The target is an HTH hxlR-type domain-containing protein from Bradyrhizobium.

Target sequence: MKPVCLEPRSAAVLARMVAADRPVSAMEIGRDSGLYPNGTSQTWAELGLSLAGPLLEHRLAFKAGRRPIQFDITERGRIAIALFRIIATRQFETAQRKEVVSS

Starting minibinder sequence: SKEKEKKRIRLVKLIKKVFKKEAKETKNKKKKKKFKKAVKLLKKVLKSKSLKEKIKLVKKILKILKNMPEESWLEAEAKEALKFLVKEYKEALQ

Here is the predicted structure of the unmutated complex.
């Protein structure tokens, strides 16, 4: 994991936590990632734990339950995803304008 | 545009919130001082009506944070947001 900036996969998980507005399970995180569309509950749970790990380490999310294991976003996480969205949206808009001008 | 200015204001407020949180949580007295100074400068950015002054203030914050290693993803995101903000203000001047 890169230690200094929010990666797109991590941002996607945070975005889903915000949209859910409730704790989410490891299975839900893995399933909703789209990385294993033909997965099982177990493979999705394992993927979800892997995706959540860096968020827990950097205190962007926390464990909110145990049966099943559930995660919820922290205040730090809400700020991080808000910053990421603003920057990413503007970078996308700038890139589109450059493509239009070039053609 | 008014929509772009609203987004820039929200970005400044978010960056300020990061540095307030980092100032509270850091155990490094030198970093704490720098984060507190950054917060004061960001308050001035919000009060200023001059794009040239806003750029000057944000560049001063970046200078204060120069060569300071980041301890968290949130701190790193805030520094990138400051660099992005300078670009946004410069584009608005053109």
């Amino acid at each position: 994991m890169k230690p200094v900036c929010l990666e797109p996969r991590s941002a996607a998980v945070l975005a889903r936590m915000v949209a859910a507005d409730r704790p989410v399970s490891a299975m839900e995180i893995g399933r909703d990632s789209g990385l294993y569309p033909n997965g099982t509950s177990q493979t999705w749970a394992e993927l979800g734990l892997s995706l959540a790990g860096p968020l827990l380490e950097h205190r962007l999310a926390f464990k909110a339950g145990r049966r099943p294991i559930q995660f919820d976003i922290t205040e730090r996480g809400r700020i991080a995803i808000a910053l990421f969205r603003i920057i990413a949206t503007r970078q996308f808009e700038t890139a589109q304008r450059k493509e239009v001008v070039s053609s | 545009s008014k929509e772009k200015e609203k987004k820039r204001i929200r970005l400044v407020k978010l960056i300020k919130k990061v540095f307030k949180k980092e100032a509270k949580e850091t155990k490094n007295k030198k970093k704490k001082k720098k984060f507190k100074k950054a917060v004061k400068l960001l308050k001035k950015v919000l009060k200023s009506k001059s794009l040239k002054e806003k750029i000057k203030l944000v560049k001063k914050i970046l200078k204060i944070l120069k060569n300071m290693p980041e301890e968290s993803w949130l701190e790193a995101e805030a520094k990138e947001a400051l660099k992005f903000l300078v670009k946004e203000y410069k584009e608005a001047l053109q």

Nothing here was tested at the bench: all structures and all effects on binding are a model's predictions.

## Mutant 1: L14V

L14V, in the binder's first helix, ranks lower than the starting design, which remains the baseline. Leu14 packs against target Ala82 and Leu83, whereas valine touches Leu83 and Ile86. Elsewhere, binder Trp73 loses its hydrogen bond to target His58, and binder Phe84 leaves target Ile87. Leucine's longer reach may suit this hydrophobic patch better.

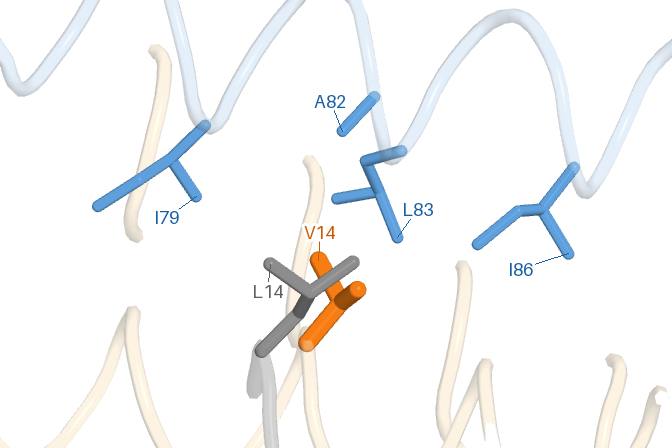
L14V is shown with target Ile79, Ala82, Leu83 and Ile86, with the old side chain gray, the new one orange and target residues blue. Dashes in these pictures mark polar contacts in a single prediction; a bond that most other predictions lack is treated as absent in the text.

## Mutant 2: A78T and E88Q

Together, A78T and E88Q in helix 4 rank far lower and are dropped. Binder Ala78 only grazes target Leu83, while binder Glu88 packs against target Arg90 and forms a salt bridge with it. The mutant cannot be placed reliably on the target, so its contacts are unknown. Losing the charge pair or crowding position 78 could each be responsible.

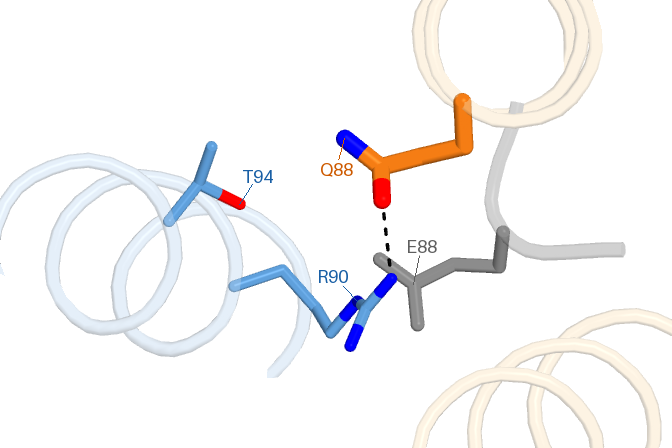
E88Q is shown with target Arg90 and Thr94.

## Mutant 3: A76S

A76S in helix 4 is predicted to be harmless, but brings no gain and is not kept. Alanine rests on target Val4 and Cys5; the more polar serine finds no stable contact. Around target Arg90, binder Lys4 gains packing, Glu88 loses packing and Glu91 loses its salt bridge. Alanine's small contact appears dispensable.

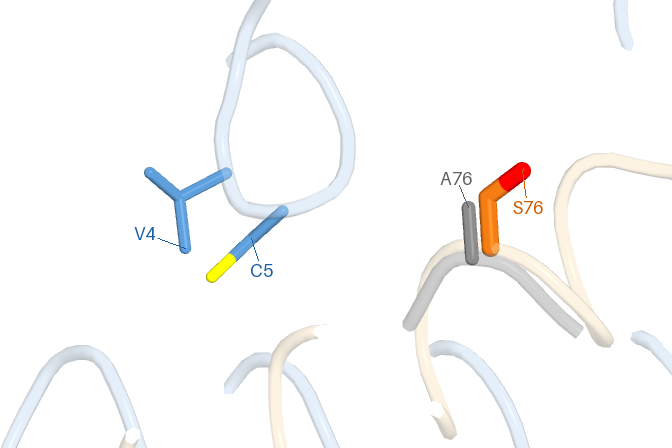
A76S is shown with target Val4 and Cys5.

## Mutant 4: R10W and E70D

The mutant carrying R10W and E70D ranks lower, leaving the baseline in place. Arg10 in helix 1 packs on target Ile86, which the bulkier tryptophan hardly reaches. In the binder's loop before helix 4, the shorter aspartate gives up Glu70's faint contact with target Val4. Either loss could contribute.

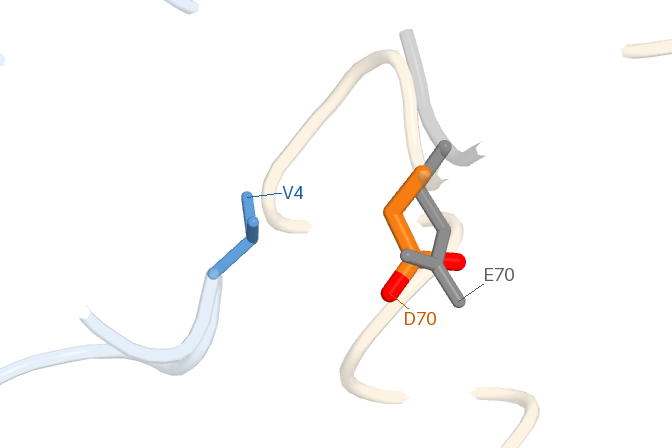
E70D is shown with target Val4.

## Mutant 5: E25D and W73P

Combining E25D with W73P is predicted to be harmful, and this mutant is set aside. In helix 1, Glu25 forms a salt bridge with target Arg76, but aspartate only brushes Arg59 and Arg76. At the start of helix 4, Trp73 covers target Pro3, Val4, Leu6, Ser10, Pro54, His58 and Leu60 and hydrogen-bonds to His58; proline retains only packing on His58. Binder Ser72 also loses its hydrogen bond to target Arg76. The effects of the two replacements cannot be separated here.

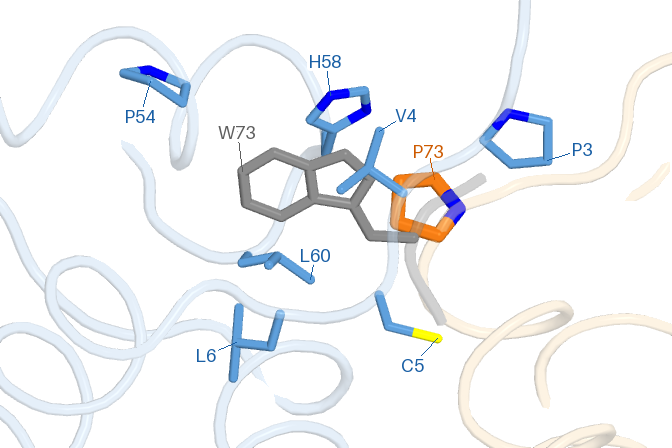
W73P is shown with target Pro3, Val4, Cys5, Leu6, Pro54, His58 and Leu60.

## Mutant 6: L11D

L11D in helix 1 ranks lower and is discarded. Both leucine and aspartate pack on target Ile86, and the mutant even adds contacts with target Leu83 and Ile87, although binder Ser72 loses its hydrogen bond. A plausible cost is holding a charged group, which prefers water, against a hydrophobic side chain.

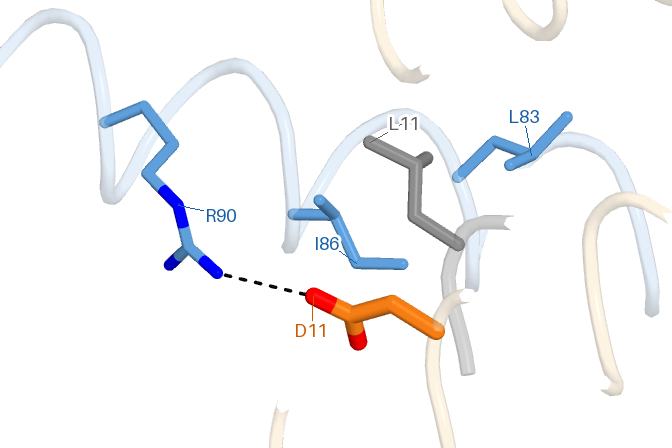
L11D is shown with target Leu83, Ile86 and Arg90.

## Mutant 7: W73P and F84I

With W73P and F84I, both in helix 4, the design ranks higher and becomes the baseline. Proline trades tryptophan's broad footprint for packing on target Leu6 and His58, while Ile84 keeps phenylalanine's contacts with target Ile87 and Arg90. Binder Glu77 gains packing on target Ala80, Phe84 and Ile87. Binder Lys4 no longer lies near the like charges of target Arg90 and Arg97, though Ser72's hydrogen bond is lost.

The smaller side chains may let the helix settle more snugly. Because W73P also appears in mutant 5, its partner replacement evidently matters, but neither is tested alone.

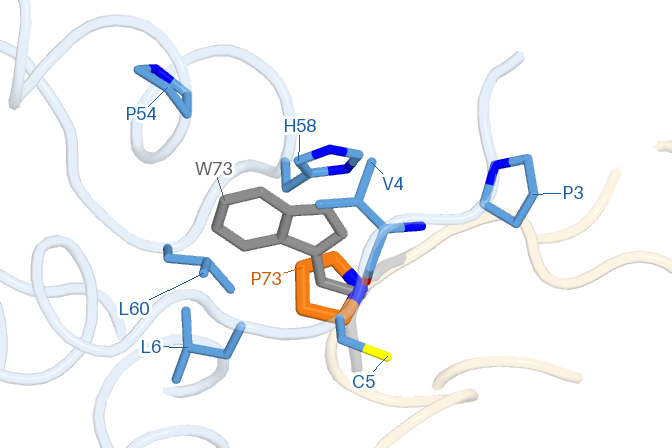
W73P is shown with target Pro3, Val4, Cys5, Leu6, Pro54, His58 and Leu60.

## Mutant 8: P73L

P73L ranks about level with the baseline, so proline stays. Leucine keeps the packing on target Leu6 and His58 and adds Cys5, while binder Glu77 loses target Phe84 and binder Lys21 shifts from target Ile79 to Arg76. The site seems to accept either nonpolar side chain.

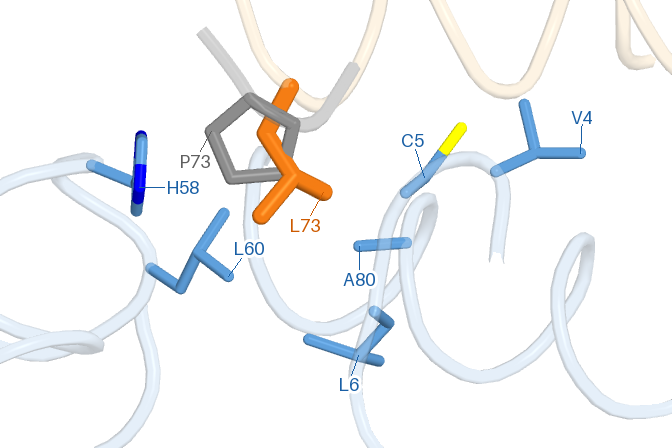
P73L is shown with target Val4, Cys5, Leu6, His58, Leu60 and Ala80.

## Mutant 9: E70Y and E71D

The loop replacements E70Y and E71D are predicted to be neutral and are not adopted. Glu70 has no persistent contact in the baseline, and tyrosine merely skims target Lys2. Either acid at position 71 just brushes target His58. Such marginal contacts probably contribute little.

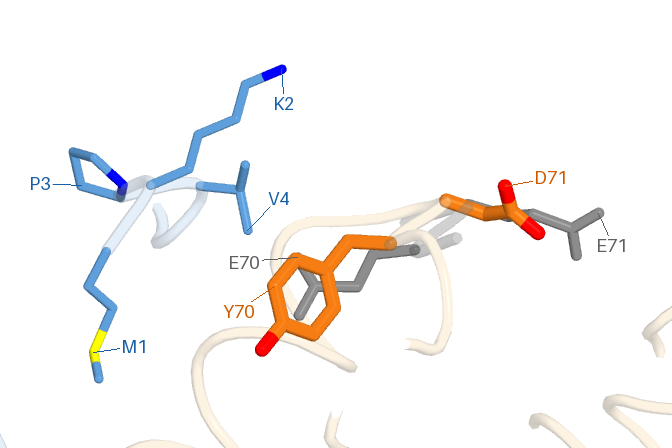
E70Y and E71D are shown with target Met1, Lys2, Pro3 and Val4.

## Mutant 10: V18L and E22D

V18L with E22D, both in helix 1, ranks far lower, and the baseline stands. Val18 lightly touches target Ile79 and Leu83, whereas leucine packs on Ile79. Asp22 preserves Glu22's salt bridge with target Arg76. However, binder Lys21 and Leu74 lose Ile79, and binder Glu25 loses its bridge to Arg76. The larger leucine may displace its neighbors, or the shorter acid may shift the helix.

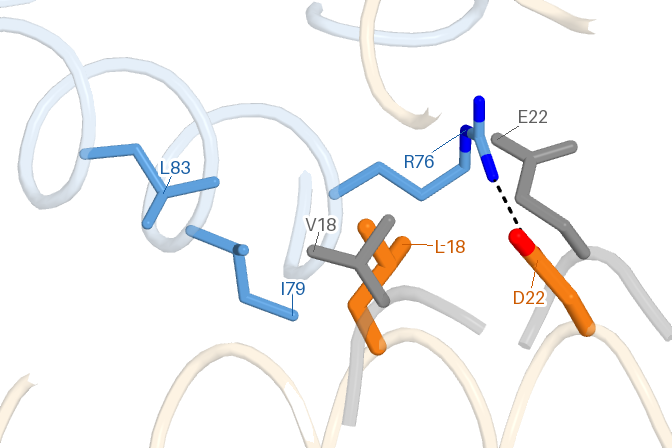
V18L and E22D are shown with target Arg76, Ile79 and Leu83.

## Mutant 11: K21Q and P73W

The pair K21Q and P73W is predicted to be harmful and is not retained. Lys21 in helix 1 packs on target Glu75 and Ile79 and forms a salt bridge with Glu75; neutral glutamine packs on Arg76 instead. Trp73 spreads beyond proline's contacts to target Pro3, Val4, Cys5 and Leu60 and hydrogen-bonds to the Val4 backbone. Meanwhile, binder Lys17 loses target Ile79 and binder Glu77 loses target Ala80. These losses may outweigh the larger footprint.

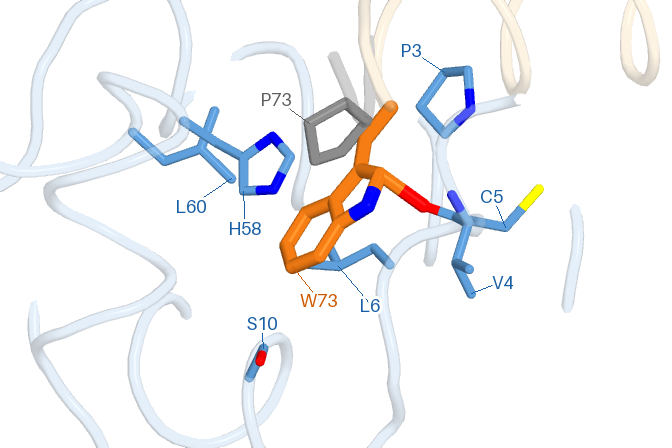
P73W is shown with target Pro3, Val4, Cys5, Leu6, Ser10, His58 and Leu60.

## Mutant 12: L74Y

On its own, L74Y in helix 4 ranks far lower, so leucine remains. Both residues pack on target Arg76, Ile79 and Ala80, and the only contact lost is between binder Glu77 and target Ala80. That hardly explains so large a drop, though a rigid ring with a polar tip may fit poorly in leucine's space.

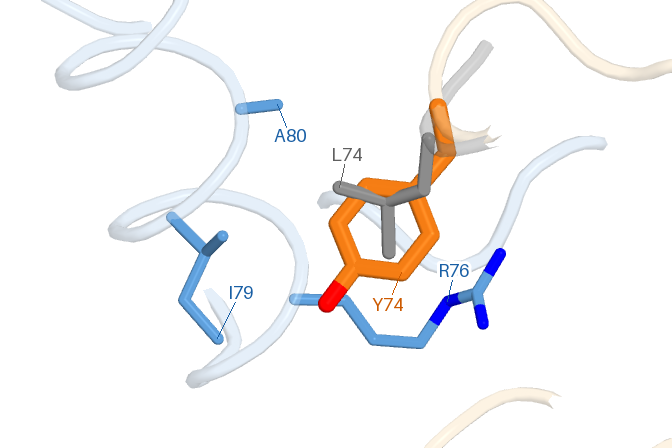
L74Y is shown with target Arg76, Ile79 and Ala80.

## Mutant 13: E70M and E77L

E70M and E77L are jointly predicted to be helpful, and both enter the baseline. In helix 4, Glu77 lies against nonpolar target Leu6, Ala80, Leu83, Phe84 and Ile87; leucine covers all but Ile87 without burying a charge. In the loop, Met70 grazes target Val4, where glutamate had no lasting contact. Binder Pro73 also gains Val4, and binder Glu91 forms a salt bridge with target Arg90. The better chemical match at position 77 is a plausible cause, but it is not isolated.

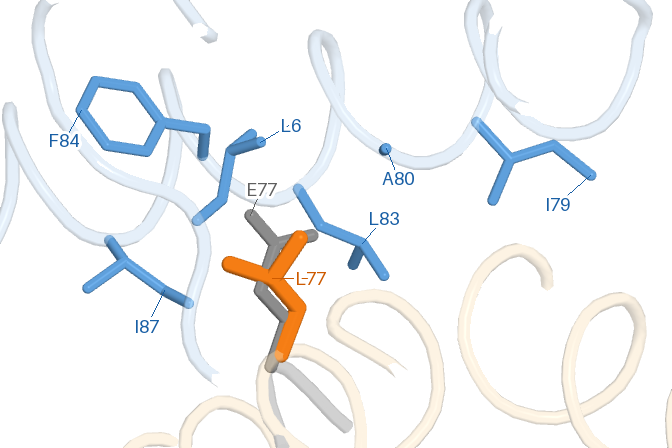
E77L is shown with target Leu6, Ile79, Ala80, Leu83, Phe84 and Ile87.

## Mutant 14: K21Y and E71P

Introducing K21Y and E71P makes the design rank lower, and neither is carried forward. Tyrosine keeps Lys21's packing on target Glu75 and Ile79 but offers the acid no positive charge. Pro71 packs on target Pro3, replacing glutamate's slight contacts with Val4 and His58. Binder Glu25 loses its bridge to target Arg76, and binder Pro73 and Glu80 lose target Leu6 and Ile87, respectively. The missing charge or a stiffer loop could be the cause.

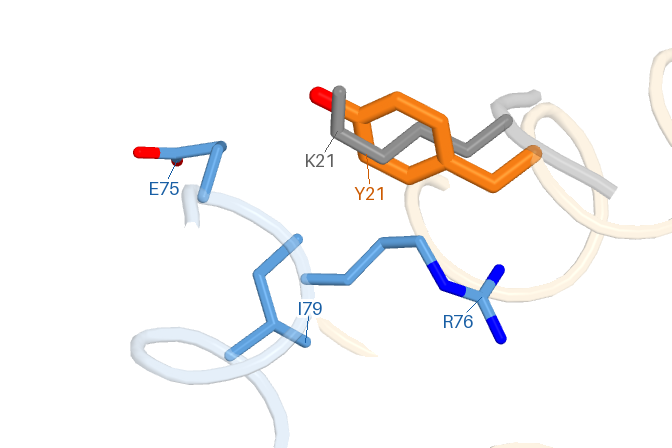
K21Y is shown with target Glu75, Arg76 and Ile79.

## Mutant 15: L11M

L11M is predicted to make little difference, and the baseline keeps leucine. Methionine packs on target Ile86 just as leucine does. Taken with L11D, this suggests that nonpolar character matters more here than exact shape.

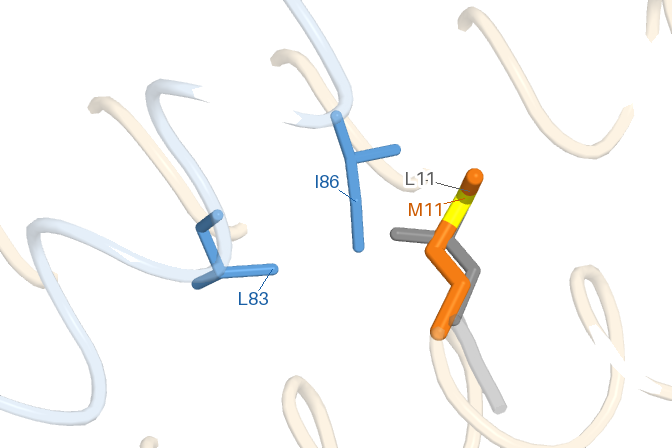
L11M is shown with target Leu83 and Ile86.

## Mutant 16: A76T

A76T in helix 4 ranks higher and is kept. In this baseline, alanine makes only glancing contact with target Val4 and Cys5, whereas threonine hydrogen-bonds to the Val4 backbone. Binder Met70 gains a backbone-to-backbone hydrogen bond with Val4 and packs on target Pro3, and binder Pro73 reaches target Cys5, although Glu91 loses its salt bridge.

Threonine appears to help anchor the target's N-terminal segment. Serine gave no gain on the earlier baseline, so threonine's branched shape or the changed surroundings may be needed as well as a hydroxyl.

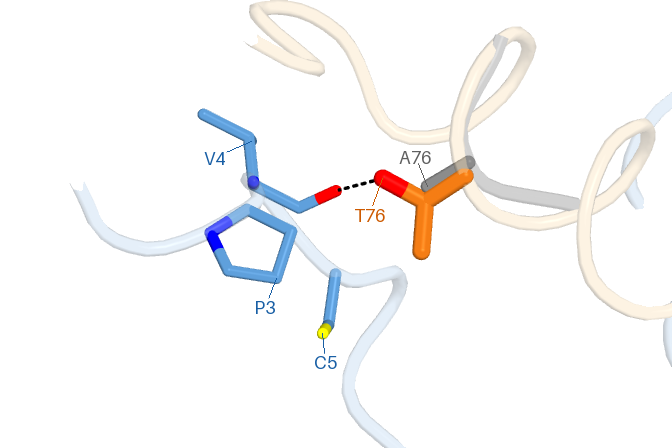
A76T is shown with target Pro3, Val4 and Cys5.

## Final design

Mutant 16 is the best design overall, carrying E70M, W73P, A76T, E77L and F84I. It ranks far higher than the start, and its interface is predicted with confidence.

Final sequence: SKEKEKKRIRLVKLIKKVFKKEAKETKNKKKKKKFKKAVKLLKKVLKSKSLKEKIKLVKKILKILKNMPMESPLETLAKEALKILVKEYKEALQ

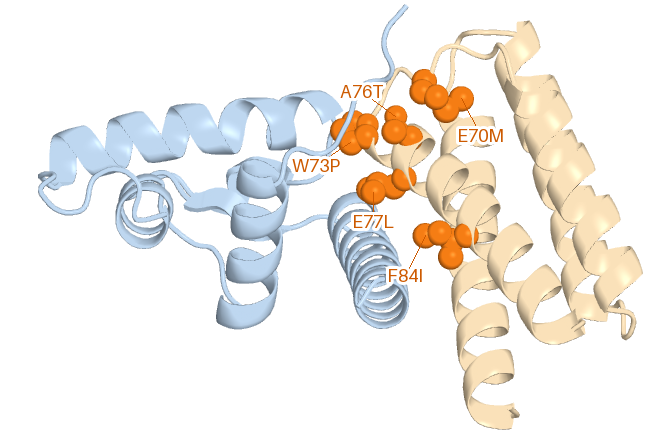
The final complex is shown with the target pale blue, the binder pale orange and side chains that differ from the start as orange spheres.

## What the predictions favor

The predictions favor nonpolar, moderately sized side chains against the target's hydrophobic surface from Ile79 to Ile87: leucine or methionine at binder position 11, leucine at 14, 74 and 77, and isoleucine at 84. Against the target's N-terminal segment and His58, proline or leucine suffices at binder position 73, while Thr76 and the Met70 backbone hydrogen-bond to target Val4.

Complementary charges border this core. Binder Lys17 and Lys21 sit by target Glu75, binder Glu22 and Glu25 pair with target Arg76, and binder Glu88 pairs with target Arg90.

The clearest things to avoid are tyrosine at binder position 74, aspartate at 11 and valine at 14. Shortening the acids at 22 or 25, enlarging Val18, or removing the charge at 21 or 88 also appears unfavorable, although each is tested only alongside another replacement.